# Fitting a Minibinder to a Helix of a DNA Specificity Domain

An isoleucine lies at the middle of this binding site, in a nonpolar stripe that runs along a helix between charged and polar side chains. It belongs to the target, a type I restriction modification DNA specificity domain-containing protein from Bacilli.

Target sequence: MKLRDCAQLIKSRVGIEEANTTNYVSTDNMLPNRGGIKFGKDNLPKAKTVNYYQKGDILMSNIRPYFKKVWFADRDGTRSSDVLCFRAHNTDVLDEYLYCILQSDHFFKYVVSTSKGTKMPRGDKKAILNYEFDFPSKEEQYRKYSPIMLIEKKIRLNRHINDNLVV

The starting design is a helical minibinder of 80 residues: SEEEKKRLKERLELGKAFRDAFYKAGVDSTNLIYSNPRNAKFFRNFLLYLEGSITDPEEAKKIKEEAKEFIKKILSSSPQ

Computed backbone of the complex, before any changes:
Amino acid sequence: MKLRDCAQLIKSRVGIEEANTTNYVSTDNMLPNRGGIKFGKDNLPKAKTVNYYQKGDILMSNIRPYFKKVWFADRDGTRSSDVLCFRAHNTDVLDEYLYCILQSDHFFKYVVSTSKGTKMPRGDKKAILNYEFDFPSKEEQYRKYSPIMLIEKKIRLNRHINDNLVV
Amino acid sequence: SEEEKKRLKERLELGKAFRDAFYKAGVDSTNLIYSNPRNAKFFRNFLLYLEGSITDPEEAKKIKEEAKEFIKKILSSSPQ
């Protein structure tokens, strides 16, 4: 089954007044190697509107995809045009399962192999949506990745605690 | 405290390394962990370690060492 059959690239926009340093995602504040995000950078665009994302969306930097900059949104927010936003549109796909697929090295190898450009390659959106993967029942989706999702929950908790200790 | 910050950083880094091993290997995490009772026991203890519930330094050290060995096991596994 193809990625296009269960998810879509989000193109919705909101007014710039919705953007702030705690919700704006750019390639610059996405960390490589599935490192998550470091908010607080004052790099808001000087446009009247900005791309939008919501909690549960999967954000991926489309610049030099071999960096593997990907994040499962824990809030609503805004994003640069260089950050792709995937949203499940099929009720037979769990958001967490989709996230695990888009985090995999197999997926990123595919994105790199189909990317355009040599000096600063960019993912090919049409090719990305043609990515094929297993599309099991929701029970199998949960069963197969539930230990990873438990680990993800602990990682999110520790990041929250760490951010508060720095303050 | 600085010691608490250090322990928190270690938990964050090890949790990320463990998660990333599964993303690199592409294996069925439930099958690998729960098909073996020793792996399942380790995993429960590892979750307790990651949430900060392991206060005994020697127990924490043992769990960290087991996690590092399990990461090697994950990375040597083939997708199912």
């Amino acid at each position: 089954m193809k990625l296009r059959d269960c998810a879509q690239l989000i193109k919705s926009r909101v007014g710039i007044e919705e953007a702030n340093t705690t919700n704006y995602v750019s390639t610059d504040n996405m960390l490589p190697n599935r490192g998550g995000i470091k908010f607080g950078k004052d790099n808001l665009p000087k446009a009247k509107t900005v791309n939008y994302y919501q909690k549960g969306d999967i954000l991926m930097s489309n610049i030099r995809p071999y960096f593997k900059k990907v994040w499962f949104a824990d809030r609503d927010g805004t994003r640069s045009s260089d950050v792709l936003c995937f949203r499940a549109h099929n009720t037979d796909v769990l958001d967490e399962y989709l996230y695990c697929i888009l985090q995999s090295d197999h997926f990123f190898k595919y994105v790199v192999s189909t990317s355009k450009g040599t000096k600063m390659p960019r993912g090919d959106k049409k090719a990305i949506l043609n990515y094929e993967f297993d599309f099991p029942s929701k029970e199998e989706q949960y069963r197969k990745y539930s230990p990873i999702m438990l680990i993800e929950k602990k990682i999110r908790l520790n990041r929250h605690i760490n951010d508060n200790l720095v303050v | 405290s600085e010691e608490e910050k250090k322990r928190l950083k270690e938990r964050l880094e090890l949790g990320k390394a463990f998660r990333d091993a599964f993303y690199k290997a592409g294996v069925d995490s439930t099958n690998l962990i729960y098909s073996n009772p020793r792996n399942a026991k380790f995993f429960r203890n590892f979750l307790l370690y990651l949430e900060g519930s392991i206060t005994d330094p020697e127990e924490a050290k043992k769990i960290k060492e087991e996690a590092k060995e399990f990461i090697k096991k994950i990375l040597s596994s083939s997708p199912q």

Structures and outcomes here are computed, not measured, with each change judged by how a model rates the predicted interface. Every mutant is made from and compared with the parent sequence, the best design so far. Substitutions are always in the binder, and residues numbered above 80 are always the target's.

## The face of helix 1

The first mutant, Arg11Lys, replaces an arginine that hydrogen bonds to target Asn158. Its predicted effect on binding is roughly neutral, and the parent stays. Lysine only grazes Asn158, which suggests that the hydrogen bond contributes little.

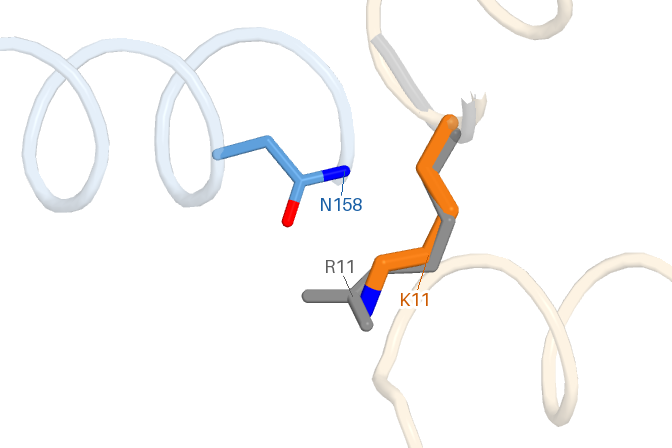
Arg11Lys beside target Asn158, with the old side chain gray, the new one orange and target residues blue. In every panel, a dashed line is a polar contact in that particular model; the text goes by what most predictions agree on, which may be fewer bonds.

Lys24Glu reverses the charge of a residue resting against target Asp105. With it in place, the binder is predicted to hold the target far more loosely. Glutamate puts one negative charge beside another, and the backbone hydrogen bond from binder Tyr23 to Asp105 disappears. Repulsion is the likely cause.

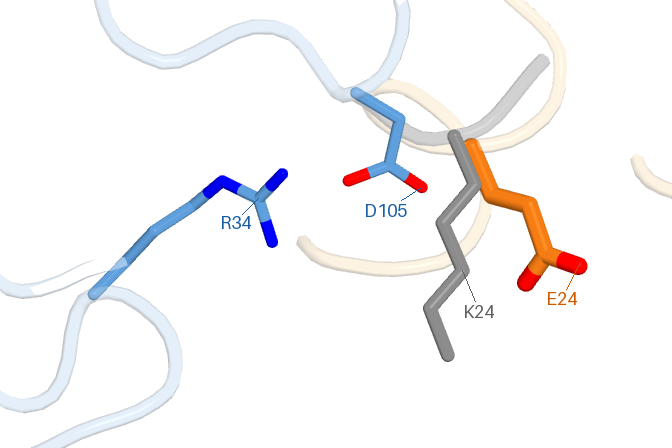
Lys24Glu with target Arg34 and Asp105.

Tyr23Glu replaces a residue nestled among target Arg34, Cys100, Gln103, Ser104 and Ile148 and hydrogen bonded to Asp105 and Glu152. Predicted affinity falls steeply. The model finds no reliable placement for this binder, so new contacts cannot be read. A short, charged side chain probably cannot fill the space the ring occupies.

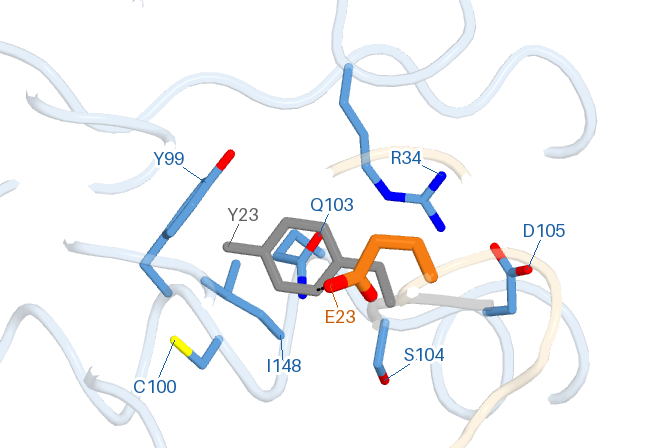
Tyr23Glu among target residues including Arg34, Gln103, Asp105 and Ile148.

Leu12Ile changes the branching of a side chain that touches target Ile155 and Arg159. The computed effect on binding is favorable, and this mutant becomes the parent sequence. Isoleucine keeps Arg159 and trades Ile155 for Asn158. Since the two side chains are isomers, the gain plausibly comes from shape.

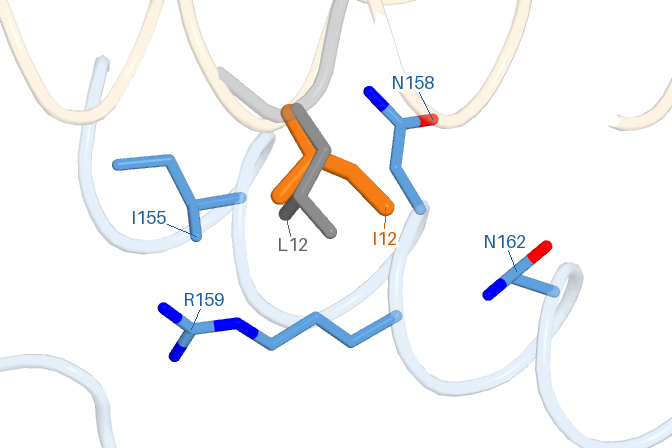
Leu12Ile with target Ile155, Asn158, Arg159 and Asn162.

Phe18Met exchanges a ring lying against target Ile151, the central isoleucine, for a flexible chain. The resulting binder is expected to bind much more weakly. Methionine still reaches Ile151, but binder Arg19 and Tyr23 lose their hydrogen bonds to the target backbone. The rigid ring may help position helix 1 for those bonds.

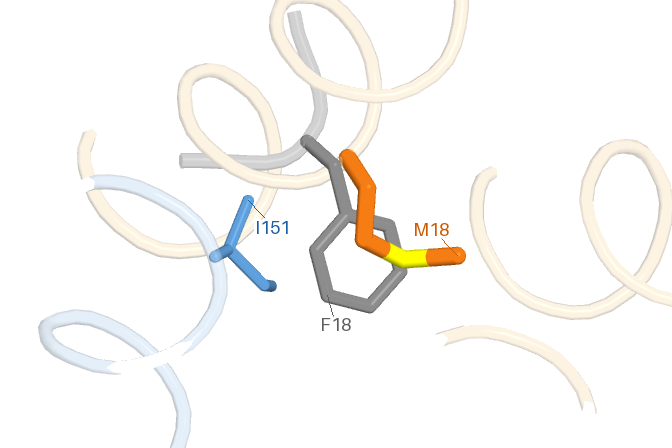
Phe18Met beside target Ile151.

## Helix 2 and the patch around target Pro147

In the parent, binder Thr30 touches target Arg143 and Pro147 and hydrogen bonds to the Arg143 backbone. Thr30Val swaps its hydroxyl for a methyl group, and modelled affinity drops sharply. Valine keeps the packing but bonds to Arg143 only through its backbone, while binder Arg19 and Tyr23 lose contact with target Arg34. The shapes are nearly identical, so the hydroxyl probably helps seat the binder.

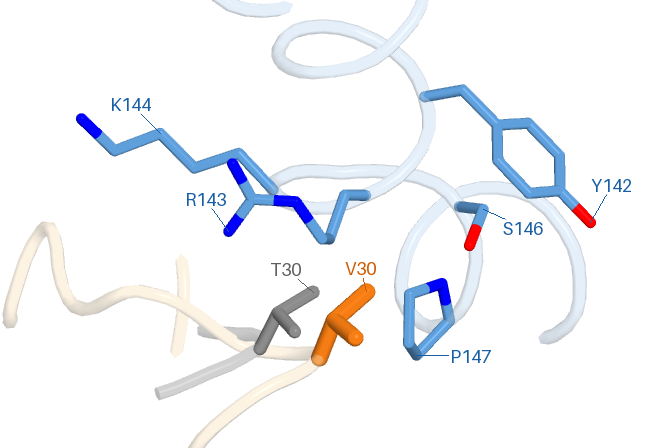
Thr30Val with target residues including Arg143, Lys144 and Pro147.

Ser29Tyr enlarges a residue that hydrogen bonds to the backbone of target Lys144 and meets Pro147 and Ile148. The predicted effect is unfavorable. Tyrosine finds no lasting contact, and binder Asp28 loses its salt bridge to target Arg143. The ring seems too large for the serine's niche.

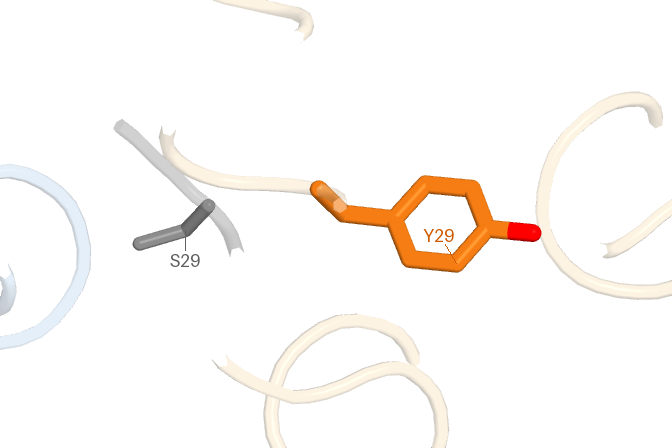
Ser29Tyr, with the old binder superimposed on the new pose.

The next mutant combines Ser29Ile, at the same serine, with Phe43Ile, which replaces a helix 3 ring covering target Pro147 and Ile151. With both, the binder is predicted to bind far more loosely. Neither isoleucine settles against the target, and the salt bridges of binder Arg19 and Asp28 vanish. Lost packing is a likely cause, although the share of each substitution is unknown.

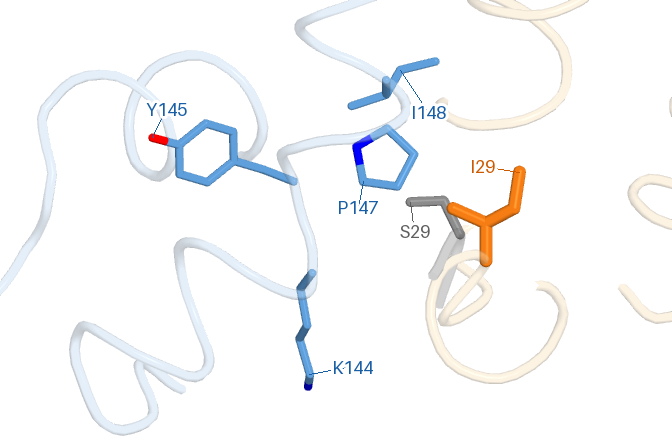
Ser29Ile with target Lys144, Tyr145, Pro147 and Ile148.

## Along the stripe from target Leu165 to Ile148

Leu8Phe enlarges a side chain set among target Asn158, Ile161 and Asn162. Computed affinity falls far below the parent's. Phenylalanine keeps those neighbors and adds Leu165, while the distant salt bridge of binder Asp28 is lost. The local contacts do not explain the result.

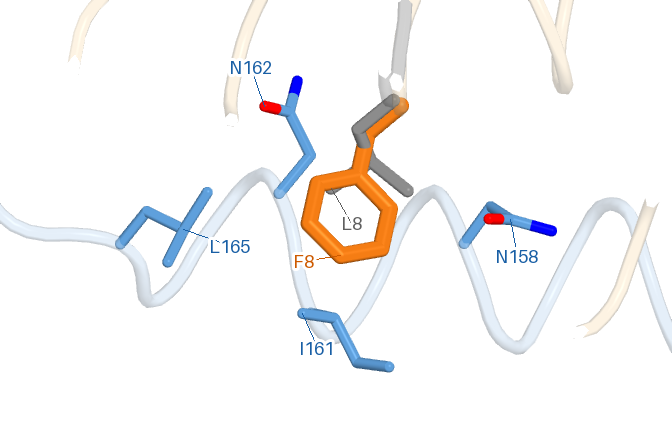
Leu8Phe with target Asn158, Ile161, Asn162 and Leu165.

Arg19Val and Asn31Phe come together. Binder Arg19 forms a salt bridge with target Glu152, touches Ile155 and bonds to the backbone of target Arg34, whereas binder Asn31 merely brushes Arg143. The pair's modelled effect on binding is unfavorable. Valine meets Ile148, Ile151 and Glu152, and phenylalanine has no stable partner. The new packing may not repay the lost polar bonds, but either substitution could be responsible.

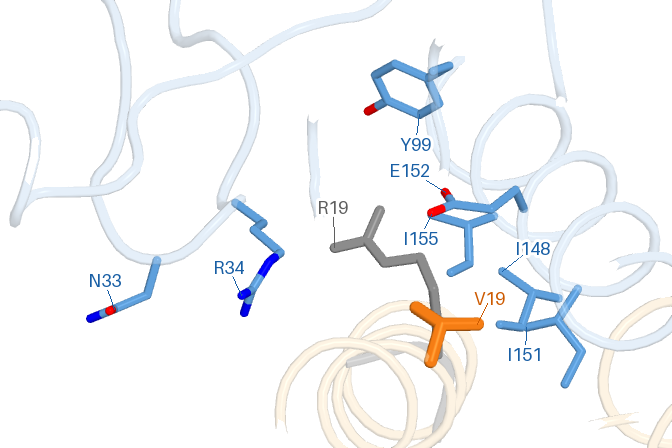
Arg19Val with target residues including Arg34, Ile148, Ile151 and Glu152.

Gly15Ala adds a methyl group where the binder scarcely reaches target Ile151 and Ile155. Once it is added, the binder is expected to bind more loosely. Alanine presses against Ile155. Although alanine generally suits helices better than glycine does, even a methyl group may hinder close approach here.

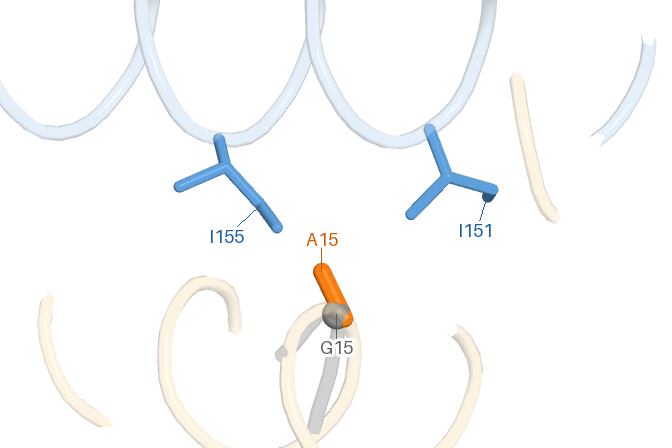
Gly15Ala with target Ile151 and Ile155.

Phe22Tyr and Tyr23Ile alter adjacent rings that both touch target Ile148, with Tyr23 also filling the pocket beside target Arg34. Predicted affinity declines. The new tyrosine bonds to the Lys144 backbone and touches Pro147 and Ile148, but the isoleucine retains only Gln103 and Ile148. An underfilled pocket would agree with Tyr23Glu, though the paired change leaves this uncertain.

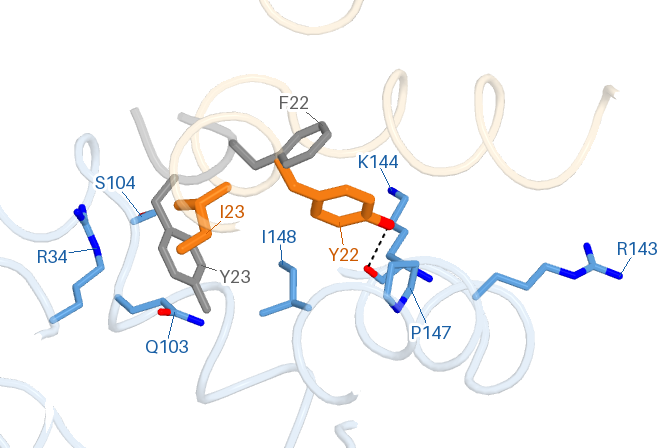
Phe22Tyr and Tyr23Ile with target residues including Arg34, Gln103, Lys144 and Ile148.

Gly15Arg puts a long, charged side chain on the glycine facing target Ile151 and Ile155. Its computed effect is unfavorable. Arginine touches Ile151 and bonds to the Glu152 backbone, but the whole binder shifts, and its Lys5 and Leu8 lose contacts. As with alanine, crowding is a reasonable inference.

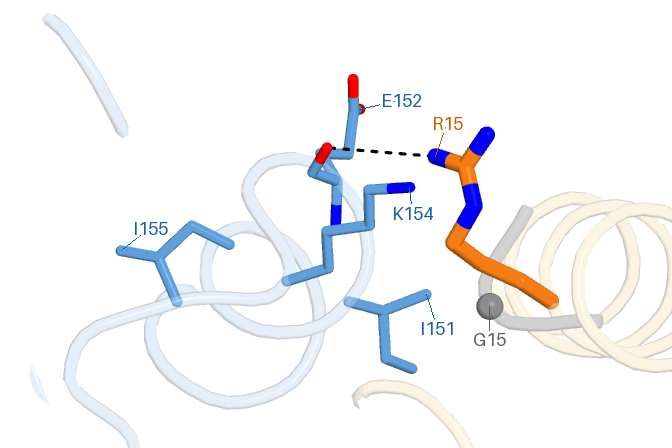
Gly15Arg with target Ile151, Glu152, Lys154 and Ile155.

## The charged flanks and their neighbors

Arg19Gln and Asp28Glu alter residues with mixed electrostatic surroundings. Binder Arg19 pairs with target Glu152 but lies near Arg159, while binder Asp28 pairs with target Arg143 but lies near Glu140. With both substitutions, the binder is predicted to bind far more tightly, and it becomes the parent sequence.

The neutral glutamine rests on Ile155. The longer glutamate forms a salt bridge with Lys144 and a hydrogen bond with Tyr97, and binder Val27 now meets Tyr97, Cys100 and Lys144. Some contacts lapse, including that of binder Phe18 with Ile151. Reduced repulsion and a better seated helix 2 may both contribute, but neither substitution is tested alone.

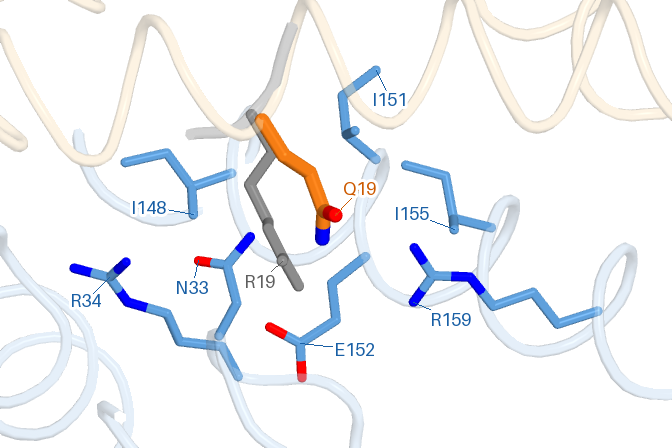
Arg19Gln with target residues including Arg34, Glu152, Ile155 and Arg159.

Lys9Gln changes a residue with no regular target partner, and its companion Leu50Tyr changes one that leans on target Lys154 and bonds through its backbone to Asn158. Modelled affinity falls. Glutamine skims Asn162, and tyrosine adds packing against Ile155 and Asn158, but binder Phe46 and Leu47 lose their hold on the stripe. The larger ring may displace helix 3, though its role is not isolated.

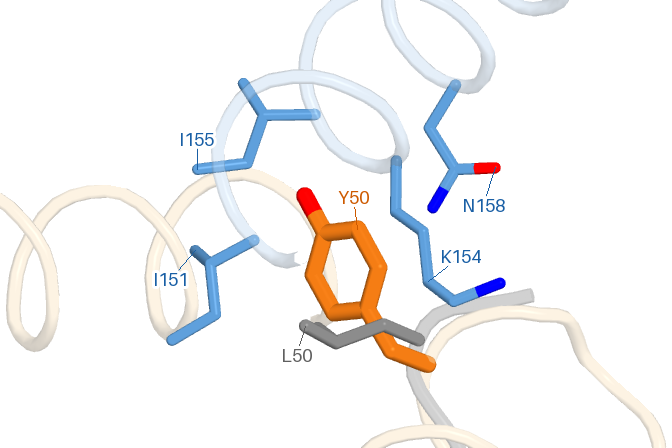
Leu50Tyr with target Ile151, Lys154, Ile155 and Asn158.

Ile12Val shortens a side chain touching target Asn158, Arg159 and Asn162, while Gly15Met fills the space beside Ile151 and Ile155. Their joint predicted effect is unfavorable. Valine keeps only Asn158. Methionine reaches Lys154, Ile155 and Asn158, but binder Leu8, Leu47 and Leu50 lose contacts. Crowding at position 15, reduced packing at 12 or both could account for this.

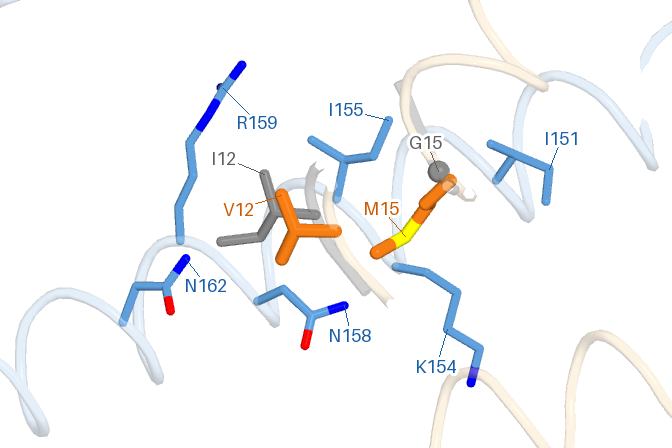
Ile12Val and Gly15Met with target residues including Lys154, Ile155, Asn158 and Arg159.

Tyr34Arg replaces a binder tyrosine that touches target Arg143 and Pro147 and bonds to the Arg143 backbone. Alongside it, Gln80Phe changes the terminal residue, which lies against target His106. The mutant is expected to bind about as before, and the parent is kept. Phenylalanine still meets His106. The new arginine pairs with Glu140 but sits against Arg143, so attraction and repulsion may cancel.

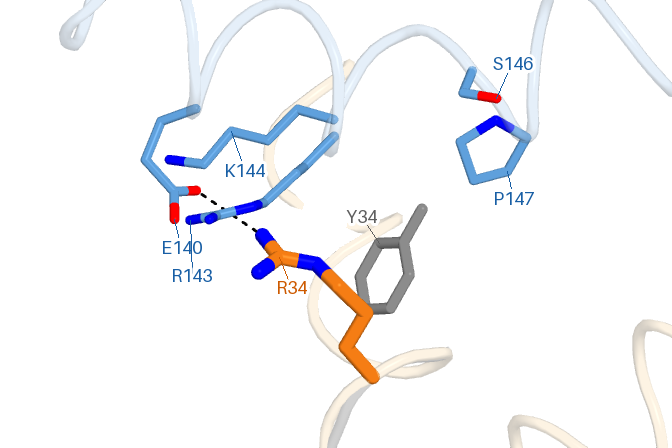
Tyr34Arg with target residues including Glu140, Arg143 and Pro147.

## The whole interface

The best design carries Leu12Ile, Arg19Gln and Asp28Glu. Its interface is confidently modelled, and its predicted binding is far better than that of the starting design.

Final sequence: SEEEKKRLKERIELGKAFQDAFYKAGVESTNLIYSNPRNAKFFRNFLLYLEGSITDPEEAKKIKEEAKEFIKKILSSSPQ

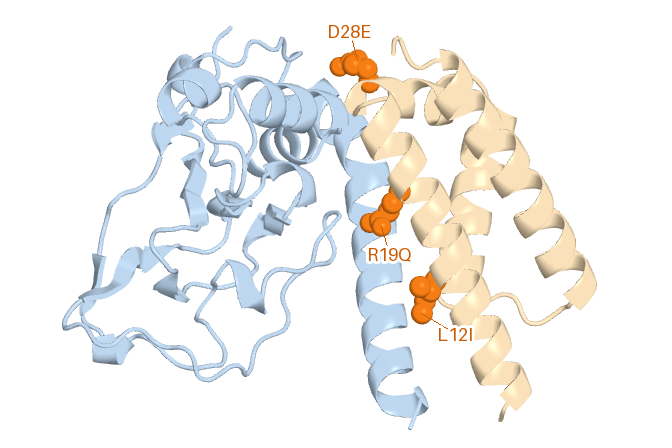
The final complex, with the target pale blue, the binder pale orange and the side chains that differ from the start as orange spheres.

The predictions favor a binder that covers the target's stripe with closely fitted nonpolar side chains. Binder Phe22, Phe43, Phe46 and Leu47 cover the stretch from Pro147 to Ile151, while leucine at 8 and isoleucine at 12 suit the region around Asn158. They also favor keeping phenylalanine at 18, tyrosine at 23, glycine at 15, a small serine at 29 and the threonine hydroxyl at 30. On the flanks, they prefer neutral glutamine at 19 together with glutamate at 28, which reaches target Tyr97 and Lys144.

The changes to avoid are acidic residues at binder positions 23 and 24 and added bulk at 8, 15, 29 and perhaps 50. Against this target, a larger side chain often gains contacts of its own while the modelled interface loses others elsewhere.